Substitutions in a minibinder against a formate dehydrogenase subunit

The starting design was a 92-residue minibinder that lay with its first two helices against the F4B subunit of formate dehydrogenase from Rhizobiaceae.

Target: MTDDAPEAKRFLALVATAQEGDPALSSIQAAIMVAADLGIASDSRSFARILGVEHALAIRELNALAERGDVITIVKRDARTLRTFYKRLGIGS

Starting design: SVEEEVRERIEELVRGLAKVARKKPSSDPRFKLLVFLYADTLWHTFSELAGRSGRAKRLAEILAKYLAKVEAGEMDSEELRKLIREVKEVLS

Here is the predicted structure of the unmutated complex.
Amino acid sequence: MTDDAPEAKRFLALVATAQEGDPALSSIQAAIMVAADLGIASDSRSFARILGVEHALAIRELNALAERGDVITIVKRDARTLRTFYKRLGIGS
Amino acid sequence: SVEEEVRERIEELVRGLAKVARKKPSSDPRFKLLVFLYADTLWHTFSELAGRSGRAKRLAEILAKYLAKVEAGEMDSEELRKLIREVKEVLS
């Protein structure tokens, strides 16, 4: 997906759509949401690897997103690596 | 503090942009994606810190300019280095 210009453009369009629906989302936070909705990533390390962003930055944005309480919830965190596992909220209603 | 946490996020975002400038040729499909993600997130993150300050307004104008260049396919490594320089000047 992100290795091809058409795939990257489509992913960005989904991110923009998510931000239109929720203007408080940063684009990295929206990307976390979109990647979870698409089933591409559900932990910080997988997200960071697939998107090509730094793992520490992914964790910071994930934590900020989780603090809202209405988009994702953290399932567990590995204390040694800080790899953070999360799930999307509000989809399974 | 919240202000210190936001500053750390901003610093990480600026470092992320610098890494893209060093490691990604502008022909790489991920170049445009990463520049957009970092720059837009920087814009949102700085708004949390700055509110209506003059520095926040200047940063928003800089980021809007370069995000428009990303959308237009006009972003390359030279332009990214200019973006990084302009952002650092506002944040210094």

Helix 1 of the binder formed salt bridges with target Glu54, Arg60 and Glu61. Helix 2 ran across target Leu12 and hydrogen-bonded to Gln19 and the stretch from Pro23 to Ile28. All structures were computed, and every effect came from scoring a predicted interface, without any measurement. Each mutant was compared with its parent, the best design up to then.

1. Arg30Val/Tyr38Leu/Thr41Tyr. Binder Arg30 had hydrogen-bonded to target Thr2 and the Ile50 backbone, Tyr38 had rested on Val53 and Leu57, and Thr41 had bonded to the Ile28 backbone. The mutant ranked lower. It had no reliable pose, though lost hydrogen bonds or crowding at position 41 might have contributed.

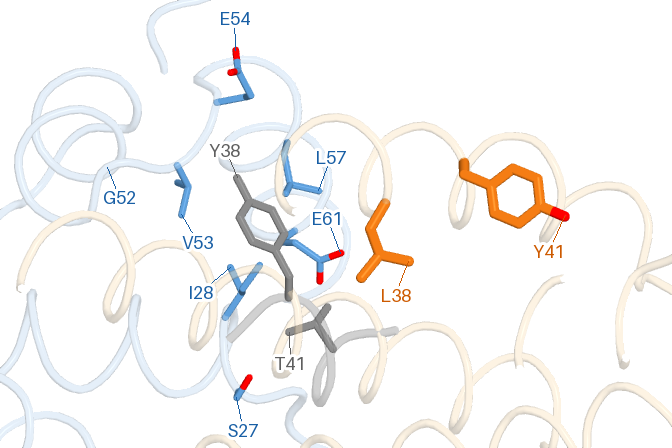
Thr41Tyr and Tyr38Leu are laid onto the parent's pose near target Ile28, Val53 and Leu57, with old side chains gray, new ones orange and target residues blue. The close-ups each come from a single predicted structure, whose polar contacts are dashed; the discussion ignores those that don't recur across predictions.

2. Leu33Ile/Leu34Ile/Tyr38Leu. The binder's leucines had touched target Leu12 and Gly52, respectively, and Tyr38 had covered Val53 and Leu57. Predicted binding was essentially unchanged, and the parent stayed. Ile33 added target Ala8 and Phe11, and Ile34 added Val53, but Leu38 only grazed the surface and binder Asp40 lost its bond to Gln19. Gains and losses may have cancelled.

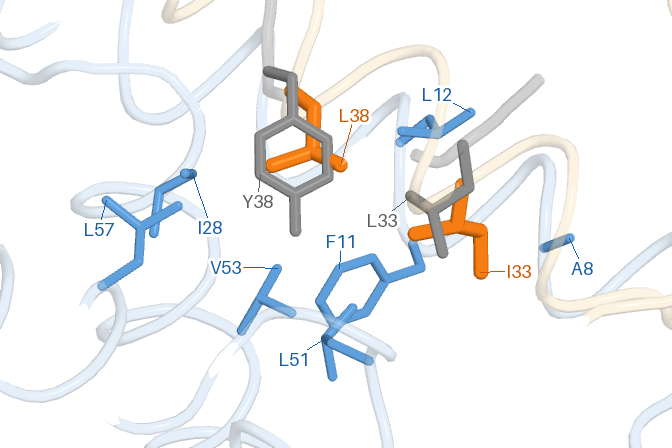
Leu33Ile and Tyr38Leu appear with target Phe11, Leu12 and Leu57.

3. Arg30Ser/His44Val. Binder Arg30 had bonded to the target backbone at Ile50, and His44 at Pro23 and Leu25. This mutant was expected to be a weaker binder. Its placement was uncertain, but serine probably lacked the reach for such bonds, and valine's side chain could not form them.

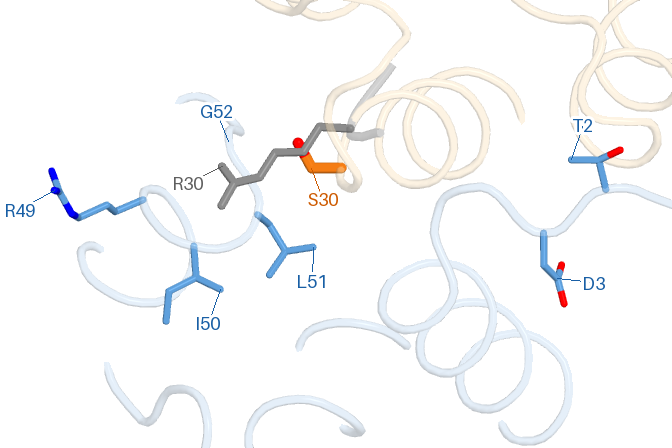
Arg30Ser is shown with target Thr2, Ile50 and Leu51.

4. Arg30Tyr/Phe36Tyr/Asp40Asn. Binder Arg30 had contacted target Thr2 and Ile50, Phe36 had lain on Leu12 and Ser27, and Asp40 had bonded to Gln19 and Ser27. Predicted binding was greatly improved, making this the new parent. Tyr30 bonded to the target's Pro6 backbone and lay against Ala8 and Leu51. Tyr36 kept the ring's packing and added a hydrogen bond to Gln19, while Asn40 preserved the aspartate's contacts. Tyrosine plausibly suited these mixed polar and nonpolar sites, though no substitution was isolated.

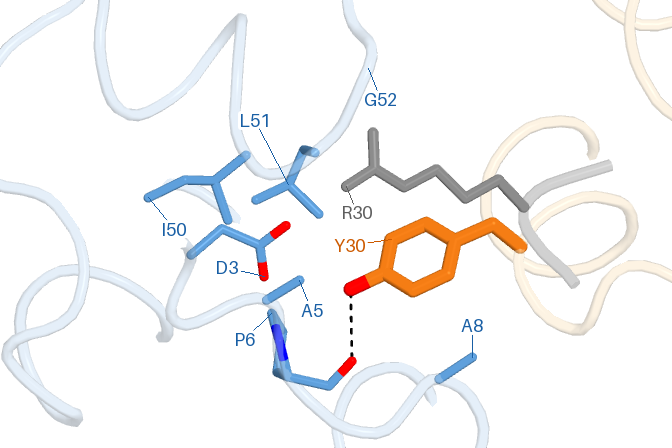
Arg30Tyr is shown with target Pro6, Ala8 and Leu51.

5. Pro29Glu/Tyr36Asn. Binder Pro29 had brushed target Ala8, while Tyr36 had spanned Leu12, Gln19 and Ser27. The mutant ranked far lower. Glu29 made little contact, Asn36 retained only Leu12, and binder Leu37 and Thr41 lost their bonds to Ser27. Removing the ring probably loosened the middle of the interface.

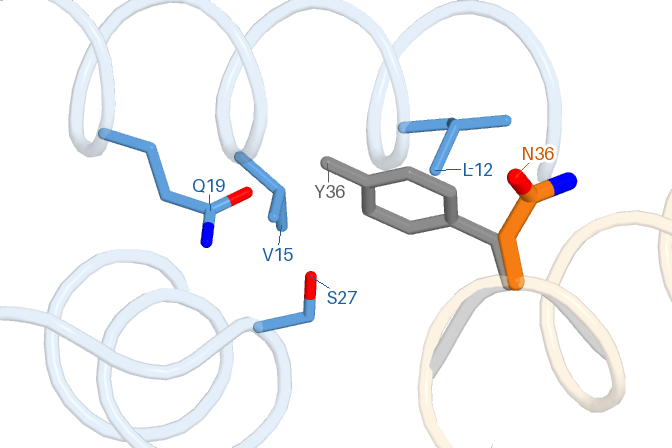
Tyr36Asn appears with target Leu12, Gln19 and Ser27.

6. Lys19Met/Pro29Asn/Leu37Phe. Binder Lys19 had paired with target Glu54, Pro29 had skimmed Ala8, and Leu37 had nestled against Ser27, Ile28 and Ala31. Predicted binding was sharply reduced. No dependable complex emerged, so crowding by the larger Phe37 was only a possibility.

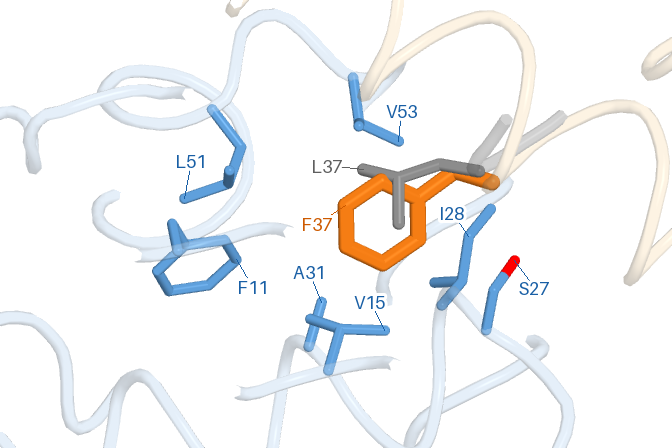
Leu37Phe is laid onto the parent's pose near target Ser27, Ile28 and Ala31.

7. Glu12Asn/Leu37Ala. Binder Glu12 had formed a salt bridge with target Arg60, and Leu37 had occupied the site by Ile28 and Ala31. A much weaker binder was expected. The model could not place it confidently, but alanine may have left that nonpolar site underfilled.

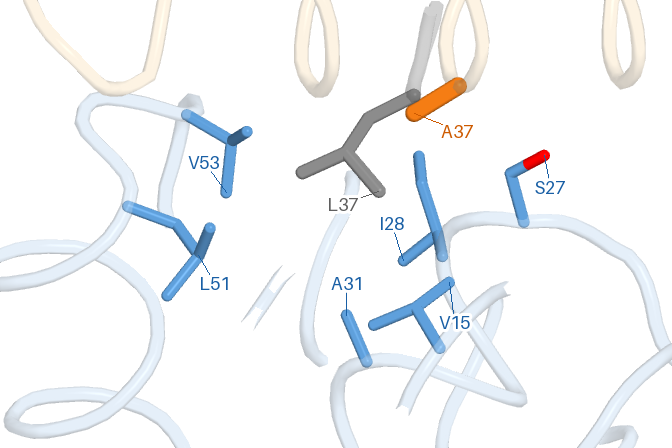
Leu37Ala is shown with target Ser27, Ile28 and Ala31.

8. Leu37Phe/Thr41Asn. Binder Leu37 and Thr41 had both contacted target Ser27 and Ile28, with Thr41 hydrogen-bonding to each. This pair ranked far below the parent, without a trustworthy pose. The result hinted that position 37 needed leucine's size and shape, although Leu37 was never changed alone.

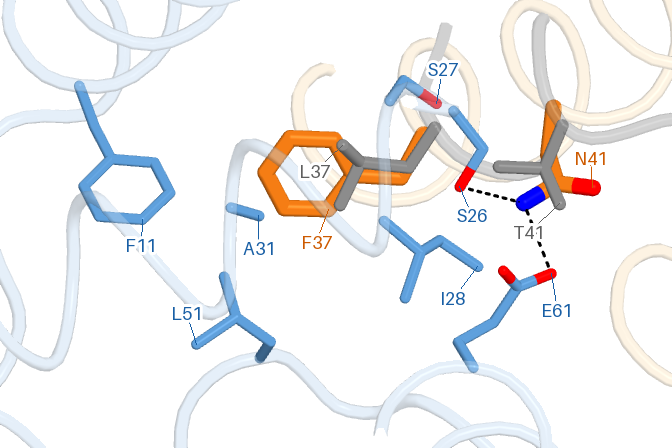
Leu37Phe and Thr41Asn appear with target Ser27, Ile28 and Glu61.

9. Tyr30Lys/Asn40Asp. Binder Tyr30 had engaged target Pro6, Ala8 and Leu51, and Asn40 had bonded to Gln19 and Ser27. Predicted binding was much reduced. Asp40 kept those bonds, whereas Lys30 traded the ring's contacts for a bond to the Ile50 backbone. That made position 30 the likelier cause.

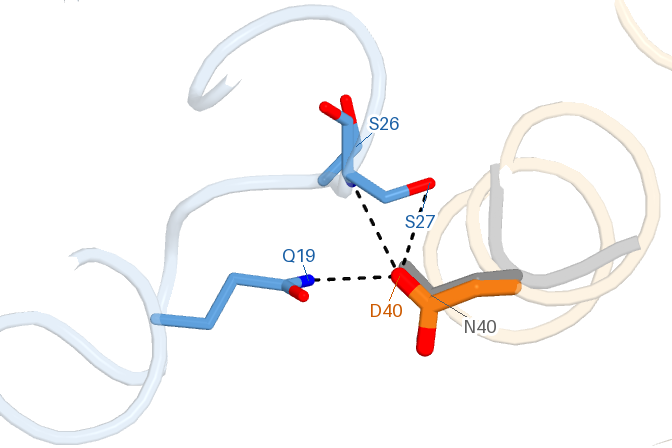
Asn40Asp is shown with target Gln19, Ser26 and Ser27.

10. Asn40Thr/Thr45Asn. Binder Asn40 had linked target Gln19 and Ser27, while Thr45 had scarcely met Glu61. The mutant was expected to be far weaker. Asn45 bonded to Glu61, but binder Arg9 lost its salt bridge there. Thr40 held only Ser27, and Tyr36 also let go of Gln19, suggesting that threonine could not support this polar network.

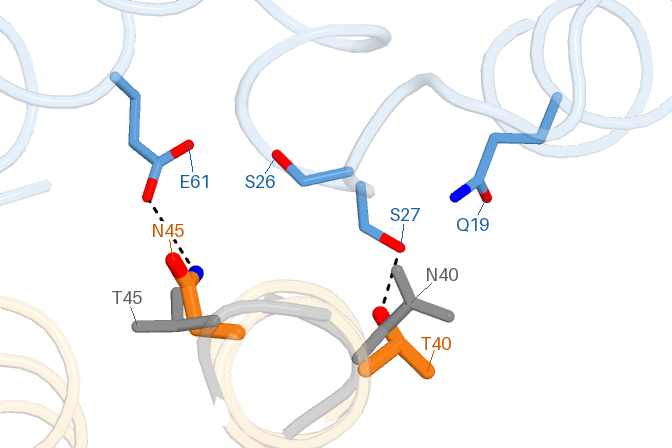
Asn40Thr and Thr45Asn appear with target Gln19, Ser27 and Glu61.

11. Tyr30Arg/Leu33Tyr/Tyr36Trp. Binder Tyr30 had touched target Pro6, Ala8 and Leu51, Leu33 had sat on Ala8, Phe11 and Leu12, and Tyr36 had reached Gln19 and Ser27. The ranking fell a long way. Arg30 bonded to the Ile50 backbone, Tyr33 exchanged Phe11 for Lys9, and Trp36 kept only Leu12. Binder Asn40 also lost Gln19, so the bulkier rings may have displaced helix 2.

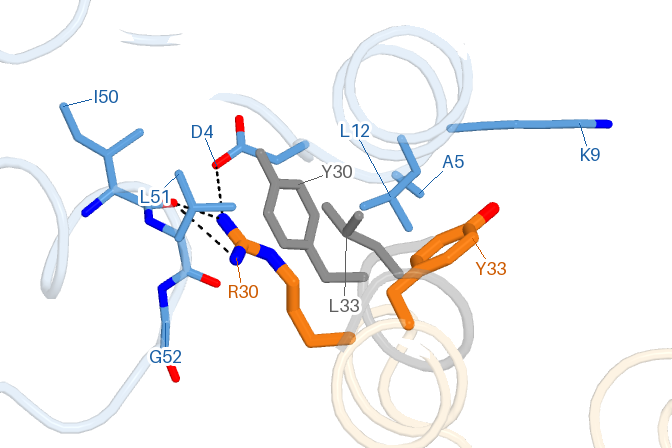
Tyr30Arg and Leu33Tyr are shown with target Lys9, Leu12, Ile50 and Leu51.

12. Tyr30Arg/Val70Trp. Binder Tyr30 had lain by target Pro6, Ala8 and Leu51, while Val70, in helix 3, had made no consistent contact. The mutant ranked higher and became the parent. Arg30 bonded to the backbones of both Ile50 and Leu51, and Trp70 reached target Leu12. The large ring probably extended the nonpolar interface, though either substitution could have helped.

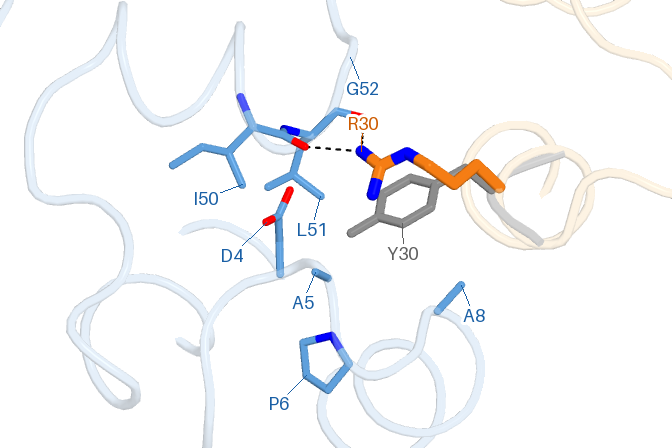
Tyr30Arg appears with target Ala8, Ile50 and Leu51.

13. Arg9Leu/Asn40Asp. Binder Arg9 had paired with target Glu61, and Asn40 had bonded to Gln19 and Ser27. Predicted binding hardly moved, so the parent was retained. Leu9 leaned on target Arg60, and Asp40 reproduced the asparagine's contacts. The salt bridge seemed dispensable, and position 40 apparently accepted either an amide or an acid.

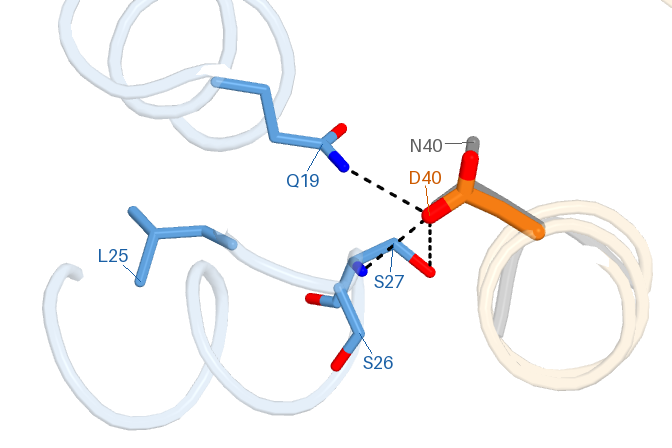
Asn40Asp is shown with target Gln19, Leu25 and Ser27.

14. Glu5Asp/Glu12Ile/Leu13Ile. Both binder glutamates had formed salt bridges with target Arg60, and Leu13 had touched Leu57. This mutant was expected to be a stronger binder and was carried forward. Asp5 and Ile13 kept their partners, while Ile12 settled onto target Glu54, Ala56 and Leu57. Binder Tyr38 gained a hydrogen bond to Glu54 as Lys19 lost its salt bridge there. Better nonpolar coverage plausibly outweighed the lost charge pairs.

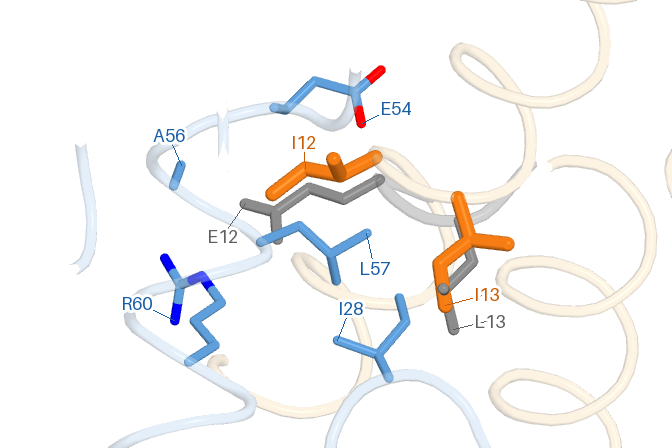
Glu12Ile and Leu13Ile appear with target Glu54, Ala56, Leu57 and Arg60.

15. Ile13Tyr/Asn40Tyr/His44Leu. Binder Ile13 had rested on target Leu57, Asn40 had bonded to Gln19 and Ser27, and His44 to the Leu25 backbone. Predicted binding was greatly reduced, and no credible pose was found. Added bulk and lost hydrogen bonds were both possible causes.

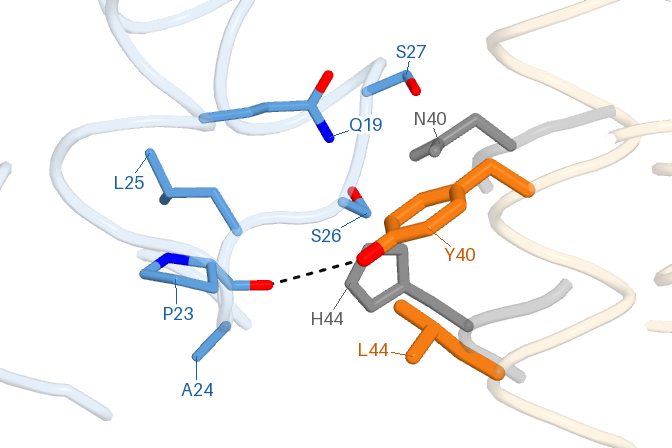
Asn40Tyr and His44Leu are shown with target Gln19, Leu25 and Ser27.

16. Arg9Tyr/Glu11Arg/Ala18Glu. Binder Arg9 had contacted target Arg60 and Glu61, while Glu11 and Ala18 had no regular partners. The mutant ranked about level with the parent, which was kept. Tyr9 lay along Leu57, Arg60 and Glu61 and hydrogen-bonded to the last, but binder Asp5 lost its salt bridge, perhaps offsetting this. Arg11 and Glu18 stayed out of the interface.

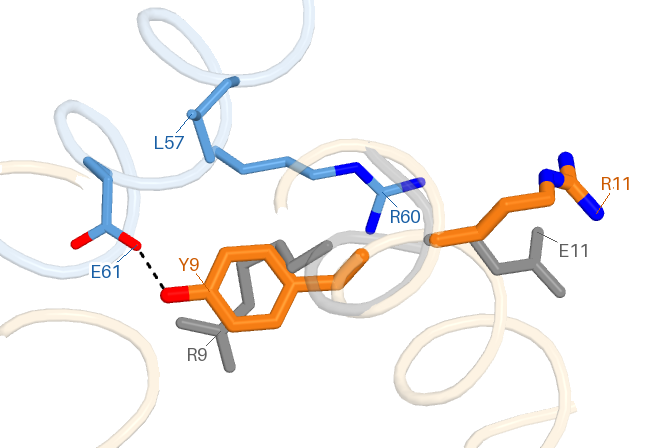
Arg9Tyr and Glu11Arg appear with target Leu57, Arg60 and Glu61.

17. Glu8Ile/Tyr38Asp/His44Arg. Binder Glu8 had paired with target Arg60, Tyr38 had covered Val53, Glu54 and Leu57, and His44 had lain against Leu25 and Ser26. The mutant ranked much lower. Its pose was unresolved, although an aspartate near target Glu54 would plausibly have been repelled.

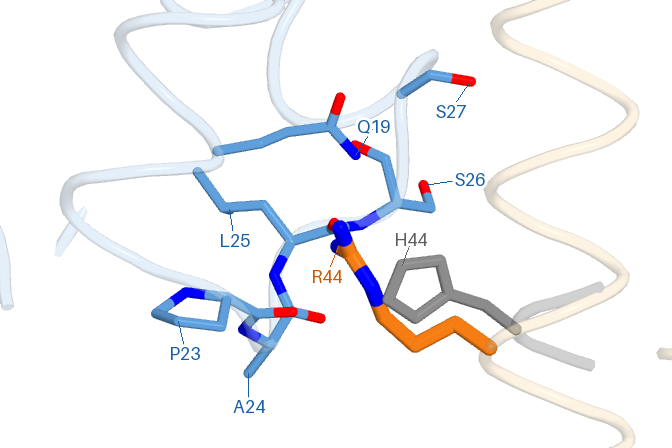
His44Arg is laid onto the parent's pose near target Pro23, Leu25 and Ser26.

The best design was mutant 14, which ranked far above the start. Its confidently predicted interface carried Glu5Asp/Glu12Ile/Leu13Ile/Phe36Tyr/Asp40Asn/Val70Trp, with position 30 back at arginine.

Final design: SVEEDVRERIEIIVRGLAKVARKKPSSDPRFKLLVYLYANTLWHTFSELAGRSGRAKRLAEILAKYLAKWEAGEMDSEELRKLIREVKEVLS

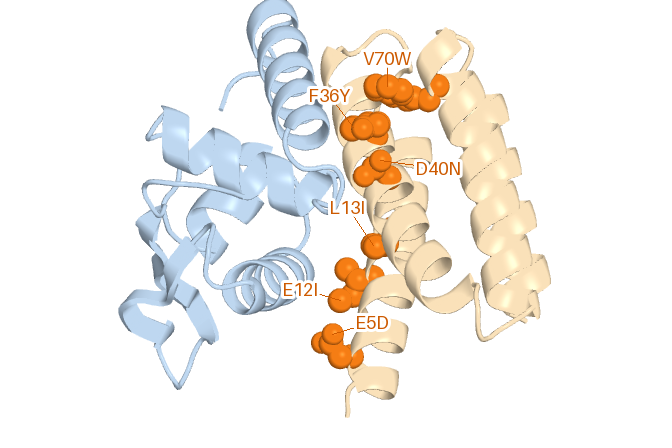
The final complex is shown with the target pale blue, the binder pale orange and side chains differing from the start as orange spheres.

Substitutions always came in groups, so preferences at single positions remained inferences. The predictions favored a polar core around target Gln19 and Leu25 to Ile28, served by binder Tyr36, Asn or Asp at 40, Thr41 and His44, with Leu37 fitted alongside. They favored nonpolar cover on either side: binder Leu33 and Trp70 on target Leu12, and Ile12, Ile13 and Tyr38 on target Leu57. Binder position 30 suited arginine or tyrosine, each able to reach the target backbone. Acidic residues at 5 and 8 met target Arg60, while position 9 was tolerant.

The predictions argued against mutants with asparagine or tryptophan at binder position 36, a larger or smaller residue at 37, threonine or tyrosine at 40, an acid at 38, or any tested replacement for Thr41 or His44.